# Designing a minibinder for ANL27 from *Synechococcus elongatus*

Target sequence: MTAREFLRDVRQFFPNAGLRNASPQKHAAYCAEHETFICYNLETQCWLIETAFDYIFENELTQAVSQMSTARRPRTLATV

Starting binder sequence: SEEARRALVKGLKTMYDFASEAEDEEAAERIIEMGMRHLRRKGHLDEFSEEEIERYQREALEAALADIALRRLRSQ

Here is the predicted structure of the unmutated complex.
Amino acid sequence: MTAREFLRDVRQFFPNAGLRNASPQKHAAYCAEHETFICYNLETQCWLIETAFDYIFENELTQAVSQMSTARRPRTLATV
Amino acid sequence: SEEARRALVKGLKTMYDFASEAEDEEAAERIIEMGMRHLRRKGHLDEFSEEEIERYQREALEAALADIALRRLRSQ
């Protein structure tokens, strides 16, 4: 997976995401609108999404994104 | 089993690879903690004792912290 292919895939969920420098074994992107980092480990073929609340590890990007919504809903719905 | 051990080793490598490039020690520790929670949710820790799991977690963190320290020395 090239960095261009990686960013294209990420932009399906985070349209304003931009590439960030990582390492030869990893791609990284950041979406300022959501304060979210999205990373892919080329060697282990595993995704990491870092939000303000969580680090989400998954083998597929769609699964990682799905866990963002599930993990955050109960707490973000809590009101004073 | 051999399958469970392979999944554990792969997961430990993944969290170490991300944690070793963390900004600081607190971020590395959080990455390792959340990586271990992910493995537990997937059932990949079910065959291992709590003592083994704690040791693997500690070893991954220590390795990541060592890399962070070396990176800081090289940048000075």

All structures and binding effects described here are computer predictions, not measurements.

## 1. K10L

In the starting design, our initial template, K10 on helix 1 rests against the target's loop residue T44. What happens if it becomes leucine?

Predicted binding is unchanged, and the template stays. L10 only grazes T44, which suggests that the lysine's charge and packing contribute little here.

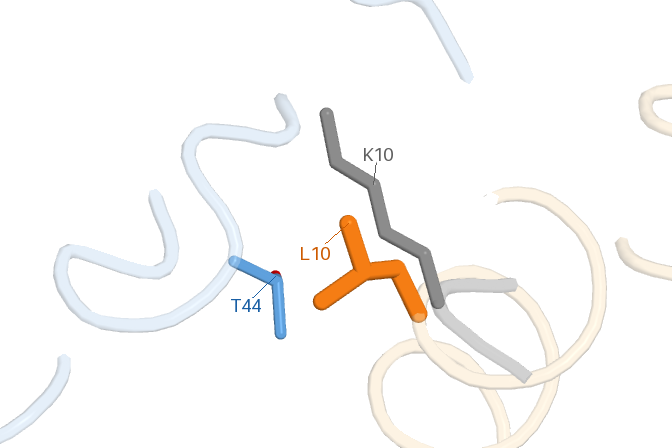
K10L beside target T44, with the old side chain gray, the new one orange and target residues blue, as in all close-ups. Each close-up shows one of several predicted models, with close polar atoms joined by dashes; the description keeps to bonds found in a majority of the models.

## 2. F18R

Binder F18, also on helix 1, packs against the target's strand residues K26, C39, N41, L48 and F57. How does arginine fare in its place?

The variant ranks worse and has no reliable docked model. A positive charge probably suits neither the nonpolar part of this patch nor the nearby target K26.

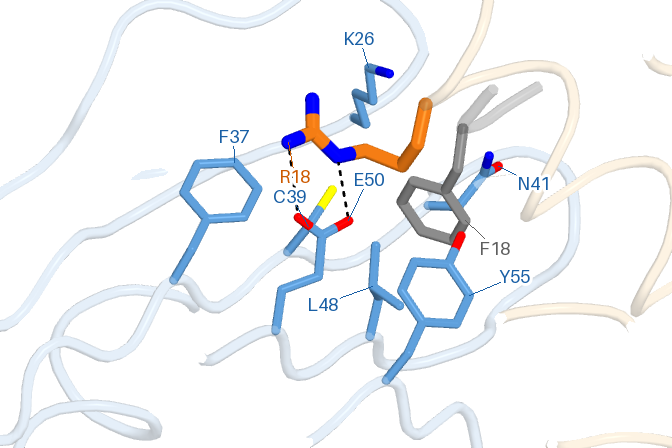
F18R among target residues including K26, C39, N41 and L48.

## 3. F18M

Methionine is nonpolar, like phenylalanine. What does F18M do at the same patch around target C39 and L48?

Predicted affinity decreases sharply, and the binder's placement becomes uncertain. Hydrophobicity alone seems insufficient, perhaps because a flexible chain cannot reproduce a broad, rigid ring.

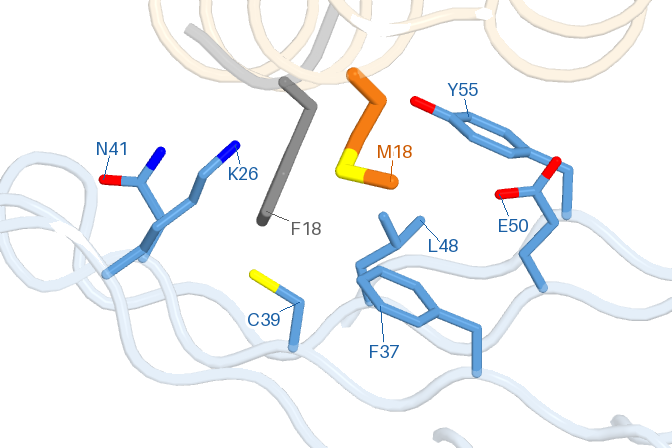
F18M with target K26, C39, N41 and L48 nearby.

## 4. T14L

Binder T14, on helix 1, hydrogen-bonds to target T44 and packs against T44, C46 and F57. What is the effect of leucine here?

T14L is predicted to be very harmful, leaving no dependable model of the complex. Leucine removes the hydroxyl and adds bulk, and either change could upset a close fit.

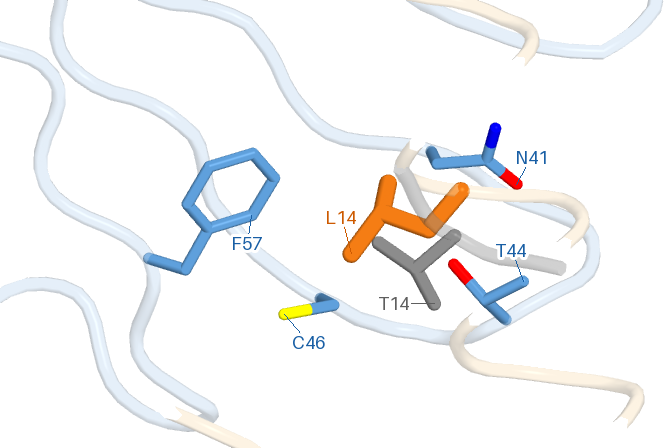
T14L near target N41, T44, C46 and F57.

## 5. T14Y

Tyrosine carries a hydroxyl, as threonine does. How does T14Y compare at this site beside target T44, C46 and F57?

It ranks far worse, with no trustworthy binding orientation. Its hydroxyl lies much farther from the backbone, so both results at this position suggest a need for a small side chain with a short-reaching polar group.

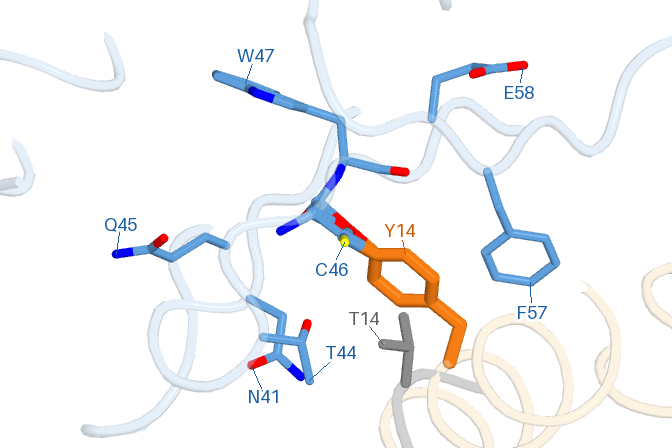
T14Y surrounded by target residues including T44, C46, W47 and F57.

## 6. F18T

Binder F18 covers the target surface from K26 to L48 and F57. What follows from substituting the small, branched threonine?

F18T is expected to reduce affinity, and docking is uncertain. Threonine is probably too short to cover the area that the ring does.

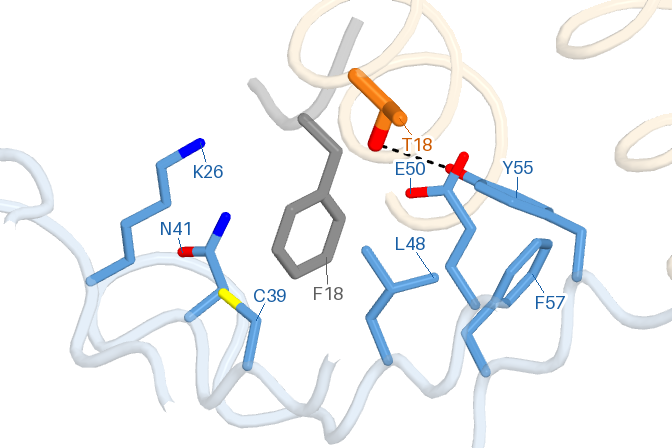
F18T facing target residues including C39, N41, L48 and F57.

## 7. A27Q

On binder helix 2, A27 makes only glancing contact with the target's strand residue Y55. Does a longer, polar glutamine make a difference?

The variant ranks about the same, so the template keeps alanine. Q27 also just brushes Y55, consistent with a tolerant position at the edge of the interface.

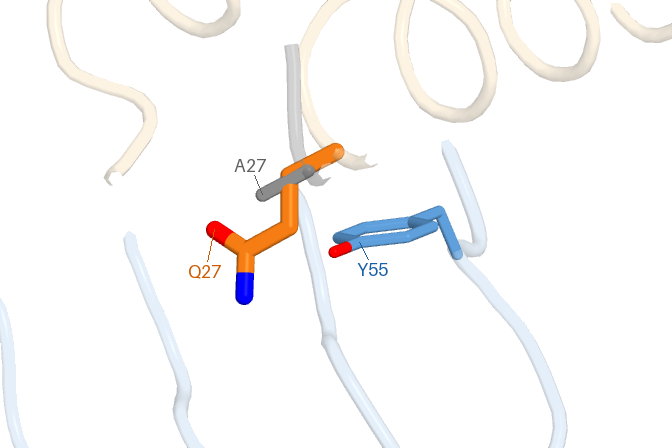
A27Q next to target Y55.

## 8. H38L

Binder H38, on helix 2, packs against target F57 and E58 and hydrogen-bonds to the F57 backbone. How does leucine do?

Predicted binding is reduced, and no convincing complex emerges. Leucine gives up the hydrogen bond, and its branched shape may pack too poorly here to compensate.

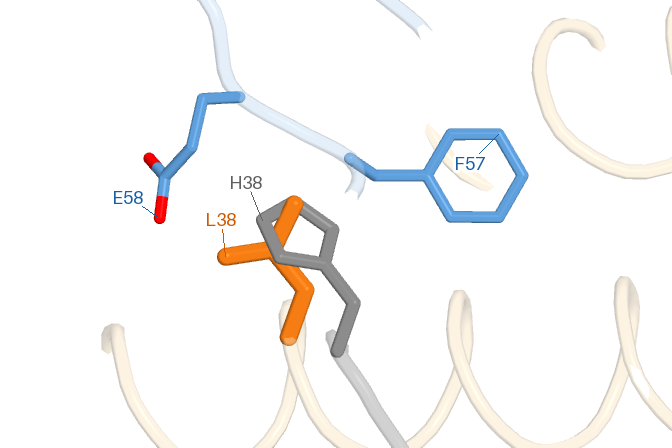
H38L beside target F57 and E58.

## 9. E21L

Binder E21, on helix 1, lies against target K26 and forms a salt bridge with it. What if leucine takes over?

Predicted affinity drops steeply, and the orientation of the binder is in doubt. Leucine could touch the lysine's carbon chain but cannot pair with its charge, so the salt bridge is the likely loss.

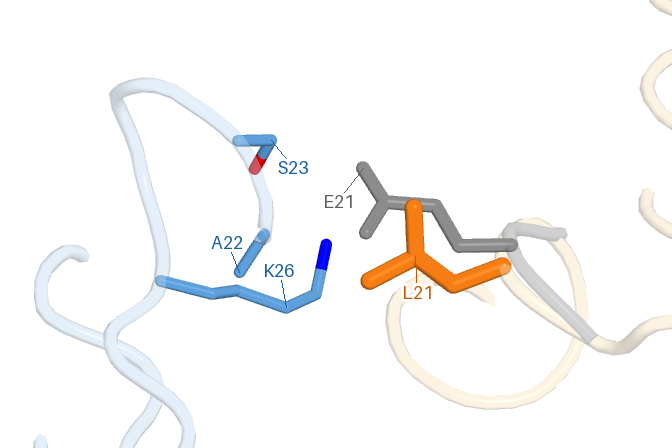
E21L, overlaid on the template's pose, near target A22, S23 and K26.

## 10. I31R

Binder I31, on helix 2, nestles against the aromatic rings of target Y55 and F57. How is arginine received?

This variant ranks far worse and cannot be placed with confidence. A long, charged side chain probably disrupts the compact nonpolar packing that isoleucine provides.

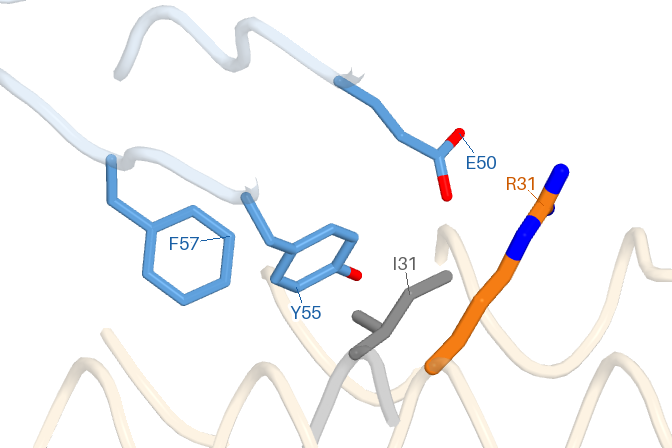
I31R with target E50, Y55 and F57.

## 11. F18Q

Binder F18 touches polar N41 on the target as well as nonpolar C39, L48 and F57. What does glutamine's neutral amide do here?

The mutation is predicted to be harmful, again without a well-defined complex. Charged, nonpolar, small and polar replacements all trail phenylalanine, pointing to the ring's size and shape. The contacts do not explain why methionine fares worst.

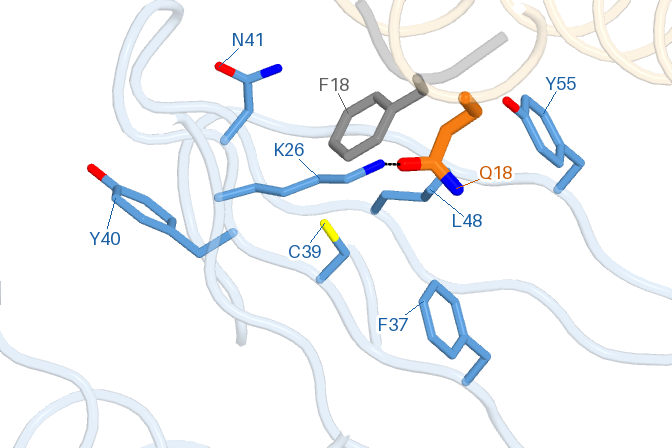
F18Q amid target residues including K26, C39, N41 and L48.

## 12. H38F

The template's H38 contacts target F57 and E58, with a hydrogen bond to the F57 backbone. What does phenylalanine bring?

Predicted binding is improved, and H38F becomes the template. F38 loses the hydrogen bond but still packs against F57 and E58, and now reaches target C46. Leucine also lacked that bond, so the difference plausibly lies in the wider coverage of a flat aromatic ring.

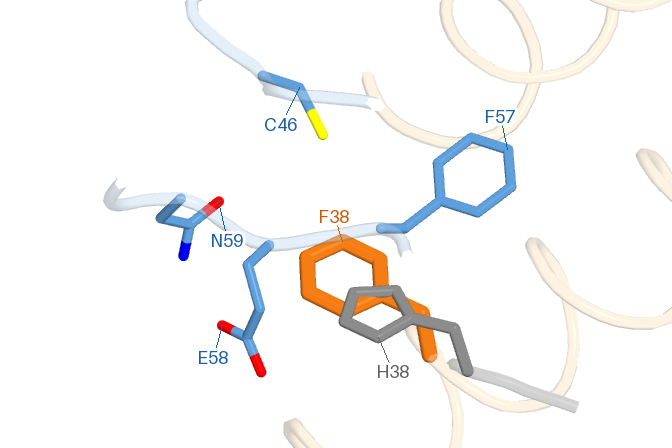
H38F alongside target C46, F57, E58 and N59.

## 13. K42N

Binder K42, on helix 2, forms a salt bridge with target E58. How does the shorter, neutral asparagine perform?

Predicted affinity decreases, so K42 stays. N42 has no persistent contact with the target, presumably lacking both the reach and the charge to engage E58.

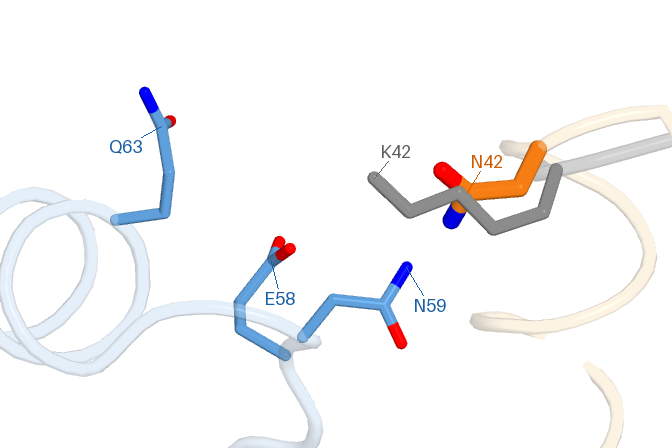
K42N near target E58, N59 and Q63.

## 14. E21D

In the current template, binder E21 meets the target through its salt bridge to K26. What is the result of shortening it to aspartate?

E21D is expected to enhance affinity and joins H38F in the template. D21 keeps the salt bridge, which, together with the leucine result, suggests that negative charge matters. The contacts alone do not account for the gain, though a shorter chain may lose less freedom on binding.

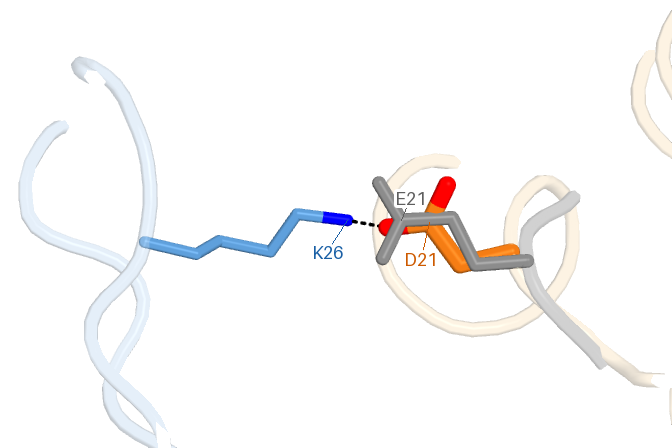
E21D opposite target K26.

## 15. R41Y

In this template, binder R41 on helix 2 also forms a salt bridge with target E58. What does tyrosine change?

The ranking holds about level, and R41 is retained. Y41 makes no lasting contact with the target, so this salt bridge appears dispensable, possibly because binder K42 can still pair with E58.

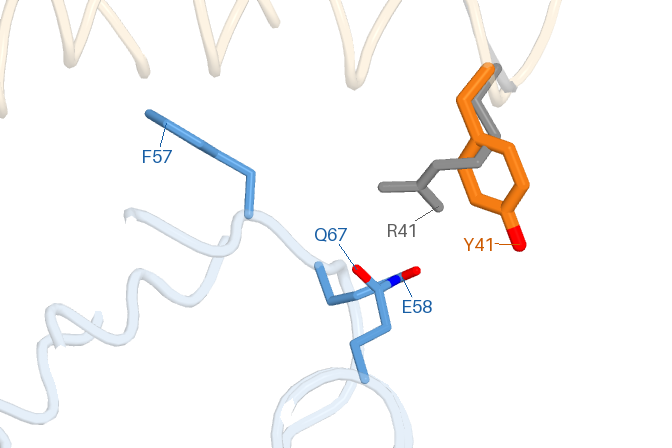
R41Y with target F57, E58 and Q67.

## 16. M34A

Binder M34, on helix 2, packs against target Y55 and F57. What comes of trimming it to alanine?

The mutation is predicted to be helpful and is carried forward. A34 still touches both rings, while binder R41 gains a hydrogen bond to the backbone of target F57. The smaller side chain may let the helix settle more favorably against the strand.

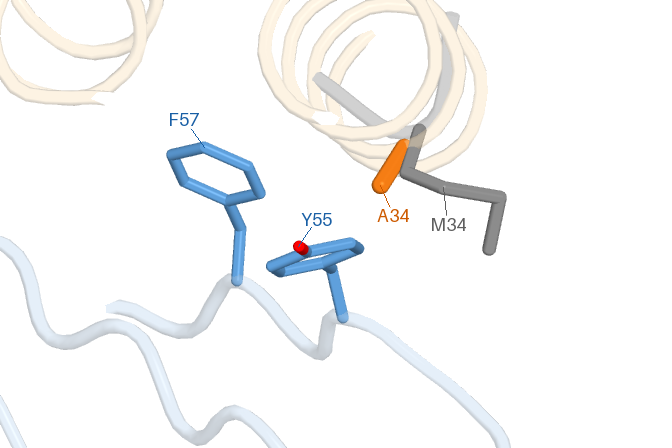
M34A facing target Y55 and F57.

## What ANL27 wants from a binder

The best design is E21D+M34A+H38F. It ranks far better than the start, and its interface is predicted with confidence.

Final binder sequence: SEEARRALVKGLKTMYDFASDAEDEEAAERIIEAGMRFLRRKGHLDEFSEEEIERYQREALEAALADIALRRLRSQ

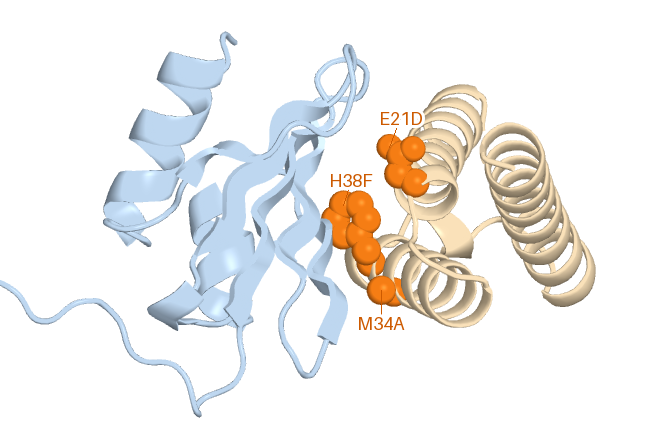
The final complex, with the target pale blue, the binder pale orange and the side chains of E21D+M34A+H38F as orange spheres.

The predictions favor close, shape-matched packing around the target's F57. On binder helix 1, they favor phenylalanine at 18, over target C39, L48 and F57, and a small threonine at 14, hydrogen-bonded to target T44. On helix 2, they favor isoleucine at 31 and alanine at 34 against target Y55 and F57, with phenylalanine at 38 extending to target C46.

Around this core, the models prefer complementary charges: an acid at binder position 21, with aspartate ahead of glutamate, for target K26, and lysine at 42 for target E58. Binder positions 10, 27 and 41 tolerate the substitutions tried, although R41 is tested only before gaining its backbone hydrogen bond.

The predictions argue against bulk at binder position 14, loss of the ring at 18 or 38, arginine at 31, and removal of the charge at 21 or 42. They do not reward hydrophobicity for its own sake, since leucine brings no predicted gain at any position where it is tried.